The target was the bacterial bifunctional protein PyrR.

Target sequence: MGKTVLTEKEIALAVNRIAYEVVESLGDRDDLCVVGIRSRGVPLAFRLAQAIATVTGGQVPVGILDITVFRDDLITASTIPEARSTEIDFDVNGKRIVLVDDVLFTGRTIHAAIAALMQLGRPALIRTAVLIDRGHRELPIHADFVGKSIDTLYGESVDVFLSETDGQDIVKLKG

Starting binder: MSKETEKLINRKAEIMAEYGEEAIANMLANVKKMPGKKLSQGGTADDRIKFYKENLPEIKKRYKEILKERQ

Predicted complex (target, then binder):
């Protein structure tokens, strides 16, 4: 039994709003790239890149970033990590990168993703976009672009469902 | 076909199955903008363009097989 945090329409509106915020903040230039964190950050990254392209008339490179080996929750050994790979078919050096994830919680995923990107080169800057900020930071990490901020209890679950990966667009809070 | 090429074909087919043909189109467009340049993950854009040109039919074939298996 969970509560709906975002409907399909609200997800679409949030992505479009973030796209305008990105263009306003970073400008309409050819050095902007979007990188999605597997798993659900990736479909969001493609949607965001398309929304930005609609605003600018250009094309925005999208990268896929896999940080599974850096996840803190692997200590519990609750699952064997699926073999996945980073797929970035461009040069990150000097680029302005919007790093995308579905939910910002402790900040550890974003921190690991920044570290992984920095191993690939030297971006000019990295900004972060998340669909949900649920609070409970354990690191000094923030998101530059946020779909929706919600107050949660530490033990609650924020579940993001996207049509590309889950067959439907919805965000639920379960407790 | 080299082991490395086979793995890359499979990875691109999985991307296409998960995120659509538009995802691969985006990646190809990116490397086409970078003639003579190196990719952050290694290799050159020219090598990656050649990879796509030579292997896109096989990538699409495997993508369709993946979709059938998931039905």
């Amino acid at each position: 039994m969970g509560k709906t945090v975002l409907t399909e329409k609200e997800i679409a509106l949030a992505v479009n709003r973030i796209a305008y915020e990105v263009v306003e903040s970073l400008g309409d230039r050819d050095d902007l790239c979007v990188v999605g964190i597997r798993s659900r950050g990736v479909p969001l990254a493609f949607r965001l890149a398309q929304a930005i392209a609609t605003v600018t008339g250009g094309q925005v490179p999208v990268g896929i970033l896999d940080i599974t080996v850096f996840r803190d929750d692997l200590i519990t050994a609750s699952t064997i990590p699926e073999a996945r790979s980073t797929e970035i078919d461009f040069d990150v050096n000097g680029k302005r990168i919007v790093l995308v994830d579905d939910v910002l919680f402790t900040g550890r995923t974003i921190h690991a993703a920044i570290a992984a990107l920095m191993q690939l080169g030297r971006p000019a800057l990295i900004r972060t976009a998340v669909l949900i900020d649920r609070g409970h930071r354990e690191l000094p990490i923030h998101a530059d672009f946020v779909g929706k901020s919600i107050d949660t209890l530490y033990g609650e679950s924020v579940d993001v469902f996207l049509s590309e990966t889950d067959g439907q667009d919805i965000v639920k809070l379960k407790g | 076909m080299s082991k490395e090429t086979e793995k890359l074909i499979n990875r691109k087919a999985e991307i296409m199955a998960e995120y659509g043909e538009e995802a691969i189109a985006n990646m190809l467009a990116n490397v086409k903008k970078m003639p003579g340049k190196k990719l952050s993950q290694g290799g050159t854009a020219d090598d990656r363009i050649k990879f796509y040109k030579e292997n896109l039919p096989e990538i699409k074939k495997r993508y369709k097989e993946i979709l059938k298996e998931r039905q």

Each complex described here was modeled, and each binding outcome is a prediction rather than a measurement.

## Step 1: V31H, L39Y, Q41R

Applied to the starting binder, V31H, L39Y and Q41R were predicted to be severely damaging. Binder V31 had rested against target D89 and loop residue L39 against target F90, while Q41 had hydrogen-bonded to the target backbone at T86 and I88. The variant could not be placed reliably. Larger side chains may have crowded this target loop, but no single edit could be blamed.

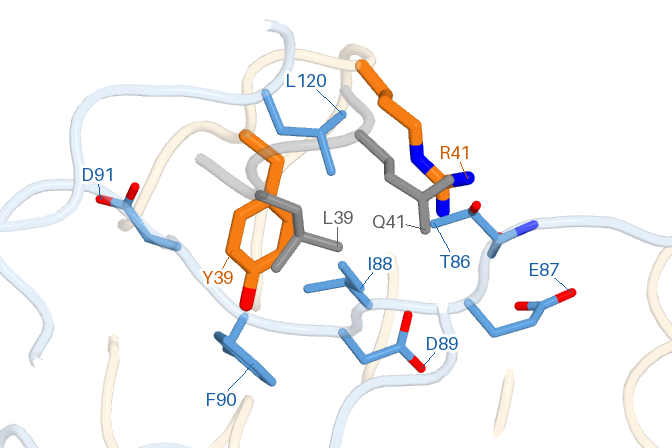
Q41R and L39Y, laid onto the earlier pose near target T86, I88 and F90, with old side chains gray, new ones orange and target residues blue. These views use one predicted model apiece and draw its polar contacts as dashes; some don't hold up in repeat predictions, and the text doesn't count them.

## Step 2: I15V, K33R

I15V with K33R was predicted to be advantageous. In the binder's first helix, the smaller V15 still touched target I64 and E87. In the second helix, R33 kept the lysine's hydrogen bond to target Q59 and also packed against it, perhaps helped by its broad guanidinium group. Their shares of the gain were unresolved, and both edits were carried forward.

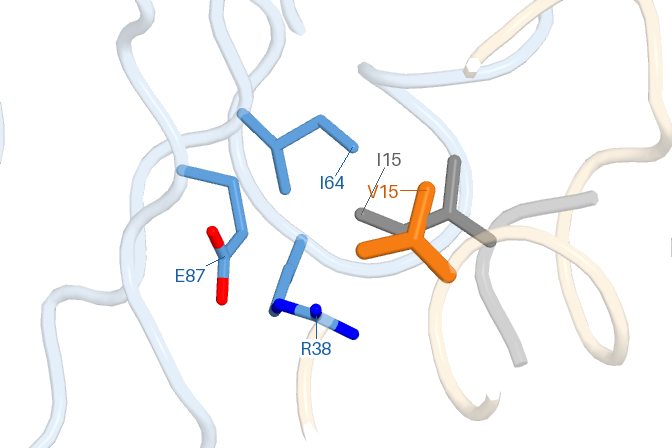
I15V beside target R38, I64 and E87.

## Step 3: E18W, M27Y

Heavy damage was predicted for E18W and M27Y. Binder E18 had formed salt bridges with target R38 and R84, whereas the tryptophan only leaned on target T165. In the second helix, Y27 gave up the methionine's contact with target I64 and hydrogen-bonded to the target's E87 backbone. The rigid ring may have suited this nonpolar spot less well than a flexible methionine. The step 2 binder remained the best design so far.

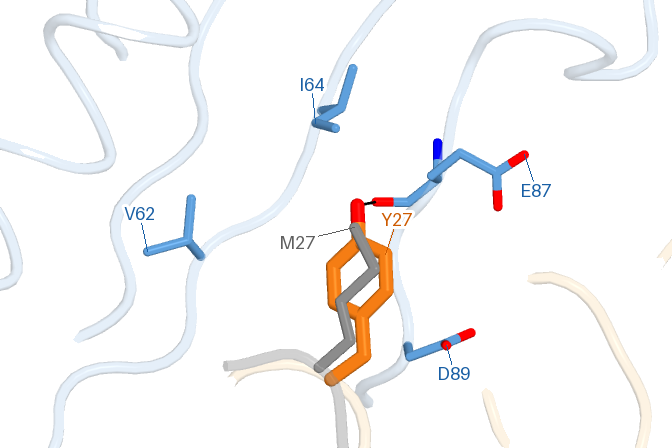
M27Y among target V62, I64, E87 and D89.

## Step 4: K12R, Y19F, A23V

Together, K12R, Y19F and A23V were predicted to be very damaging. Binder R12 kept the salt bridges to target E87 and D89, and V23, like the alanine, touched target F46. F19 stayed against target V42, P43 and I64 but, lacking a hydroxyl, lost the hydrogen bond to target R38. Binder R33 also lost its bond to target Q59. These modest changes did not explain so large a setback, and the edits were dropped.

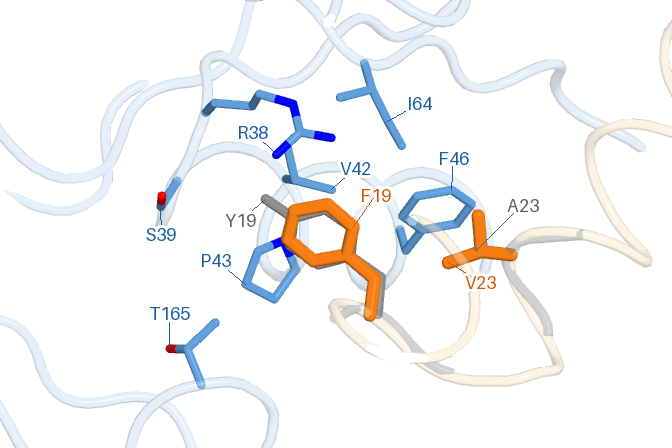
Y19F and A23V near target R38, V42, P43, F46 and I64.

## Step 5: R33W, L39V

R33W and L39V proved strongly damaging in the prediction and were not kept. Binder W33 lay against target Q59 without the arginine's hydrogen bond. The shorter V39 touched target D89 instead of F90, giving up a natural pairing of leucine with an aromatic ring. Binder M27 and R48 stopped packing against D89, suggesting a wider shift along the target loop.

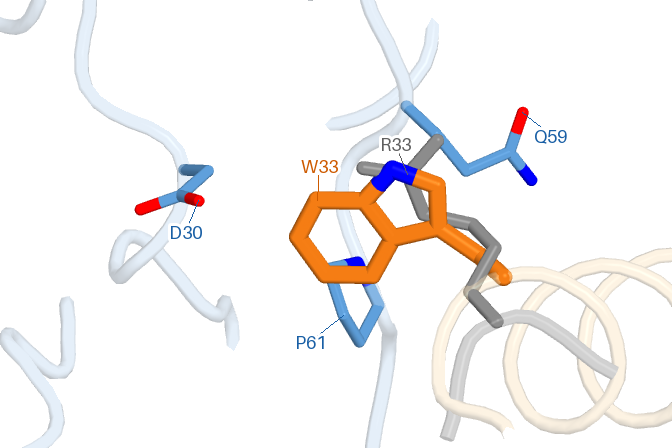
R33W with target D30, Q59 and P61.

## Step 6: N26E, S40G

The pair N26E and S40G was predicted to be highly damaging. Binder N26 had hydrogen-bonded to the target backbone at V60 and V62, using an amide that can both donate and accept; glutamate can only accept. Binder S40 had bonded to target F90, D91, V92 and L120, and glycine would remove its hydroxyl and loosen the loop. No dependable pose emerged, and the pair was discarded.

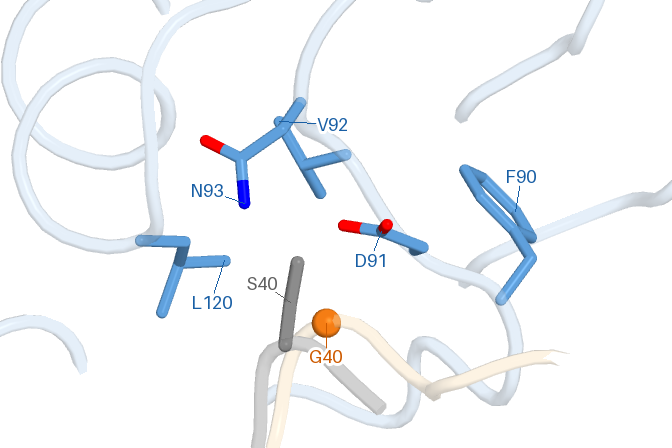
S40G beside target F90, D91, V92 and L120.

## Step 7: A23S, R48Q

For A23S and R48Q, the predicted effect was very damaging. Binder S23 still touched target F46 but brought a hydroxyl to a nonpolar surface. In the third helix, Q48 replaced the arginine's salt bridge to target D89 with a neutral hydrogen bond, probably a poorer match for the carboxylate. Either edit could have contributed, and neither was retained.

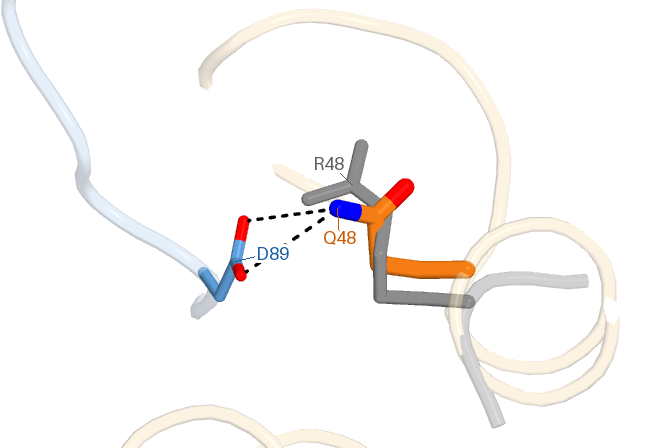
R48Q next to target D89.

## Step 8: A23Q, M27E, L39I

A23Q, M27E and L39I were predicted to do severe damage, and were set aside. Binder A23 had touched target F46, M27 had lain against target I64 and D89, and L39 against target F90. With no trustworthy pose, the cause could only be inferred: the edits put polar groups by hydrophobic residues, and a negative charge near target D89.

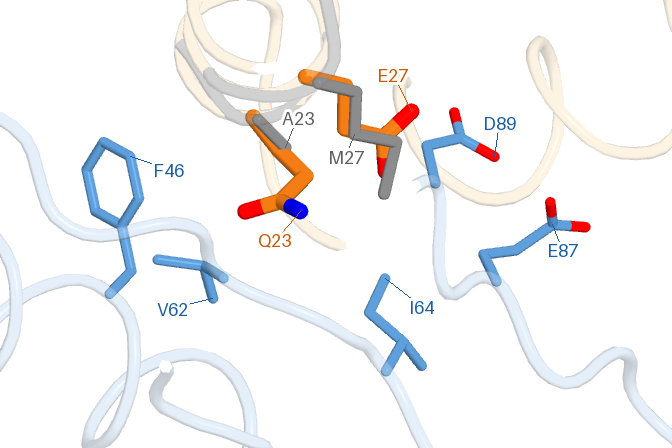
M27E and A23Q near target F46, V62, I64, E87 and D89.

## Step 9: N26E, R33K, S40A

The combination of N26E, R33K and S40A was predicted to be damaging, though not severely. Binder E26 touched target F46 but lost the bonds to the target's V60 and V62 backbone. A40 kept its main-chain bond to target F90, while those to target D91, V92 and L120 disappeared. K33 contacted target Q59 as the arginine had, so the lost hydrogen bonds seemed the likelier cause. The best design so far still came from step 2.

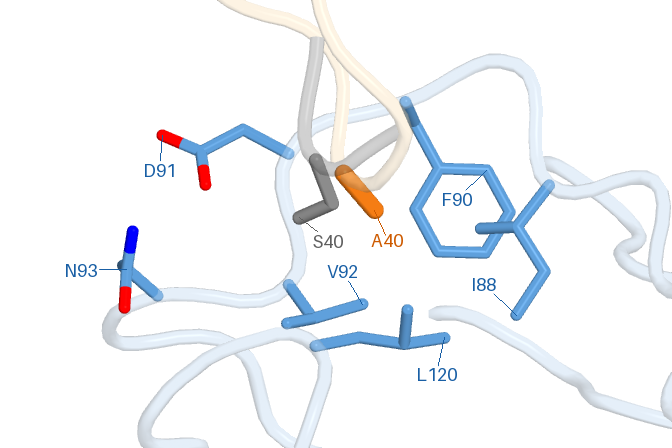
S40A among target I88, F90, D91, V92 and L120.

## Step 10: E18K, Y19F, A23L

E18K, Y19F and A23L were together predicted to be advantageous. Binder L23 reached beyond target F46 to V62 and I64, while F19 packed against target R38, S39, V42, P43, I64 and T165. K18 only grazed the target and lost the glutamate's salt bridges, but binder E14 now paired with target R38. Binder N30 moved its hydrogen bond from target Q59 to the D89 backbone.

Since Y19F had also appeared in step 4, its value may have depended on its neighbors. Fuller coverage of the hydrophobic patch by leucine was a plausible, though not isolated, source of the gain. All three edits joined the best design so far.

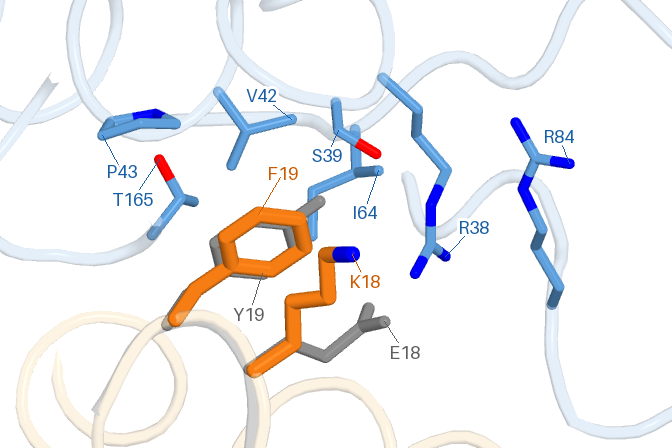
Y19F and E18K near target R38, S39, V42, P43, I64, R84 and T165.

## Step 11: N30S, R33L, M34G

A strongly damaging result was predicted for N30S, R33L and M34G. Binder N30 had touched target P61 and bonded to the D89 backbone, R33 had engaged target Q59, and M34 had rested on target F90. Shortening all three probably removed support where the second helix met the loop, although the modeled placement was too uncertain to confirm this. None was adopted.

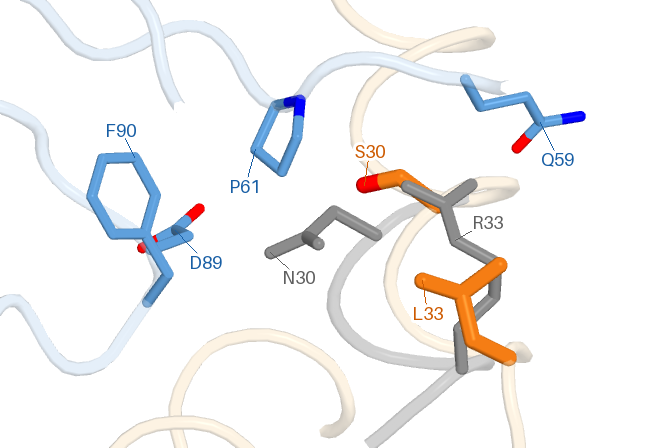
R33L and N30S, laid onto the earlier pose, with target Q59, P61, D89 and F90.

## Step 12: K18N, Y52N

K18N plus Y52N was predicted to be severely damaging, and was rejected. Binder K18 had only brushed target S39, E164 and T165, whereas Y52 had hydrogen-bonded from the third helix to target D89. The much shorter asparagine might not reach that far, and it also favors helices poorly. No reliable pose was available to separate these possibilities.

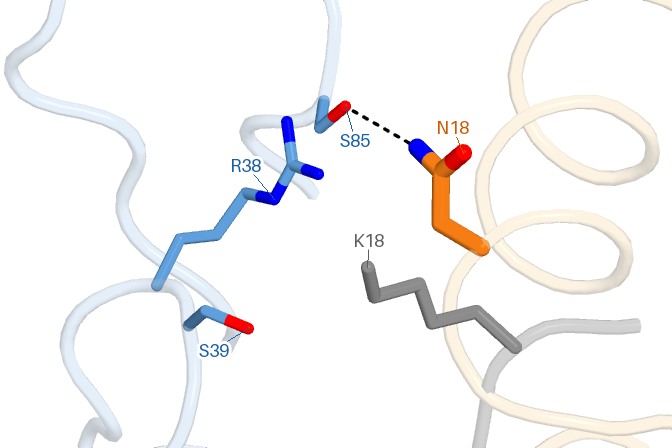
K18N near target R38, S39 and S85.

## Step 13: E14H, N26L, Q41R

Substantial damage was predicted from E14H, N26L and Q41R. Histidine lacks the negative charge that binder E14 had offered target R38, and leucine cannot make binder N26's side-chain bonds to the target backbone. As in step 1, a variant carrying Q41R had no credible placement, though other edits accompanied it both times. The step 10 binder stayed in place.

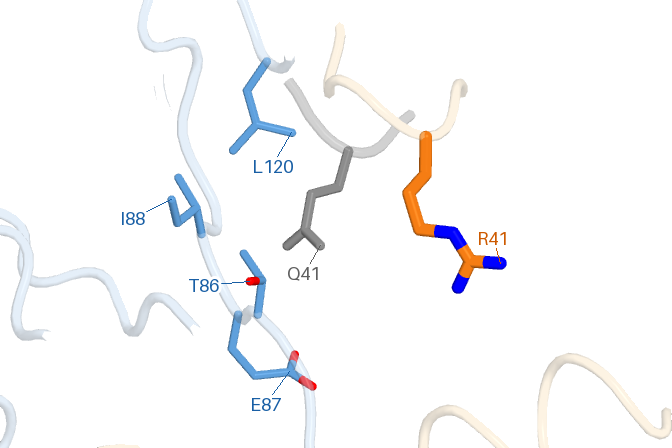
Q41R, laid onto the earlier pose, beside target T86, E87, I88 and L120.

## Step 14: N26M, Q41H

N26M and Q41H were predicted to be highly damaging. Binder M26 still packed against target F46 and V62 but made no bonds to the target backbone. H41 only skimmed target I88 and D89, losing the glutamine's bonds to the T86 and I88 backbone. Binder K18 also came close to the like-charged target R38. Packing apparently could not replace the amides' hydrogen bonds, and both edits were abandoned.

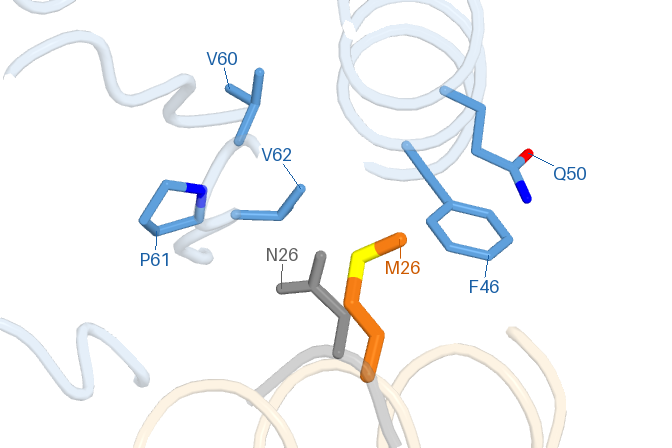
N26M among target F46, Q50, V60, P61 and V62.

## Step 15: L23E, K38Q

With L23E and K38Q, the prediction was again very damaging, and no convincing pose was found. Binder K38, in the loop, had made only marginal contact with target D91, while L23 had covered target F46, V62 and I64. The cost of burying a carboxylate in that hydrophobic patch was the likelier explanation. Neither edit went forward.

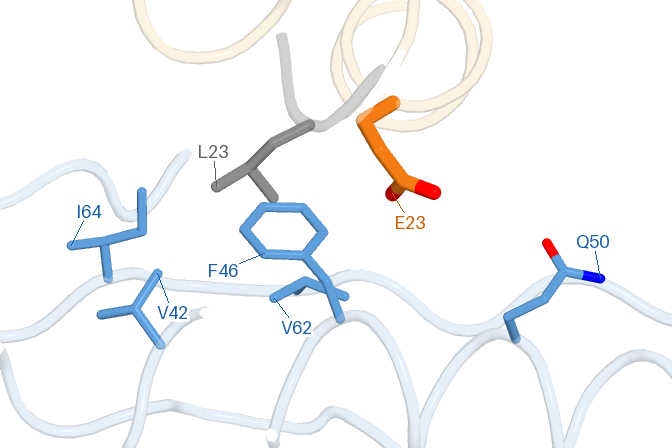
L23E with target V42, F46, Q50, V62 and I64.

## Step 16: E14R, L23Q

E14R and L23Q were predicted to be strongly damaging and were not kept. Reversing the charge at binder position 14 removed the salt bridge to target R38, leaving the arginine just grazing target A83. Binder Q23 touched target F46 but no longer V62 or I64, consistent with a preference for a nonpolar side chain there.

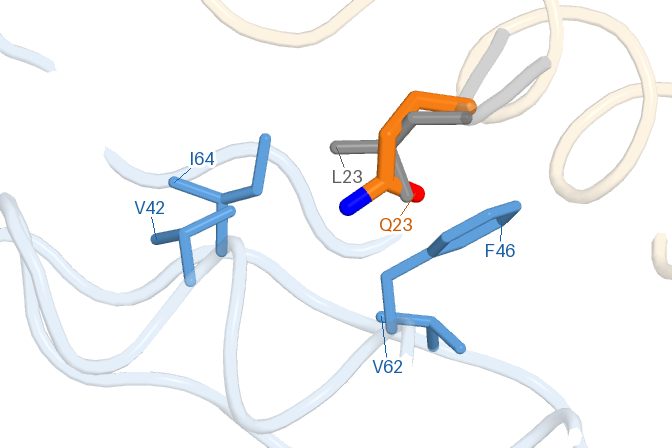
L23Q near target V42, F46, V62 and I64.

## What the target favors

The best design overall came from step 10 and carried I15V, E18K, Y19F, A23L and K33R. It was predicted to bind far better than the starting binder, with a confidently modeled interface.

Final binder: MSKETEKLINRKAEVMAKFGEELIANMLANVKRMPGKKLSQGGTADDRIKFYKENLPEIKKRYKEILKERQ

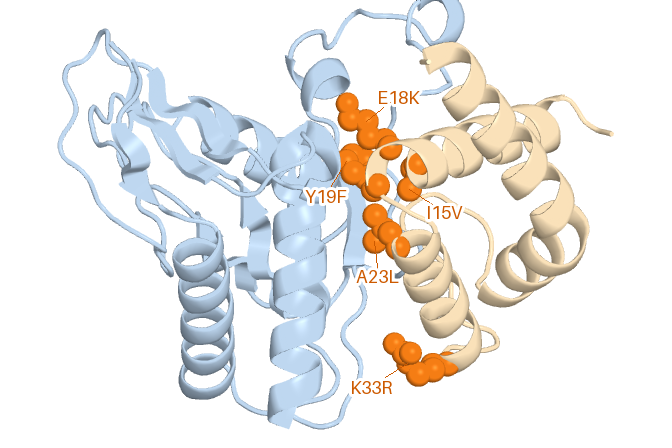
The final complex, with the target pale blue, the binder pale orange and side chains that differ from the start as orange spheres.

Because edits always came in groups, preferences at single positions remain inferences. The predictions favored nonpolar side chains at binder V15, F19, L23 and M27, covering target V42, P43, F46, V62 and I64, and at binder M34 and L39, against target F90. They also favored hydrogen bonds to the target backbone from the amides of binder N26, N30 and Q41 and from the small, polar S40.

Around these, the favored arrangement set binder R11, K12 and R48 against the acidic target E87 and D89, with binder Y52 also bonding to D89. Binder E14 paired with target R38, and binder R33 with target Q59. The predictions argued against polar or charged residues at binder position 23, replacing N26, S40 or Q41, and giving up the charge pairing at binder positions 14 and 48.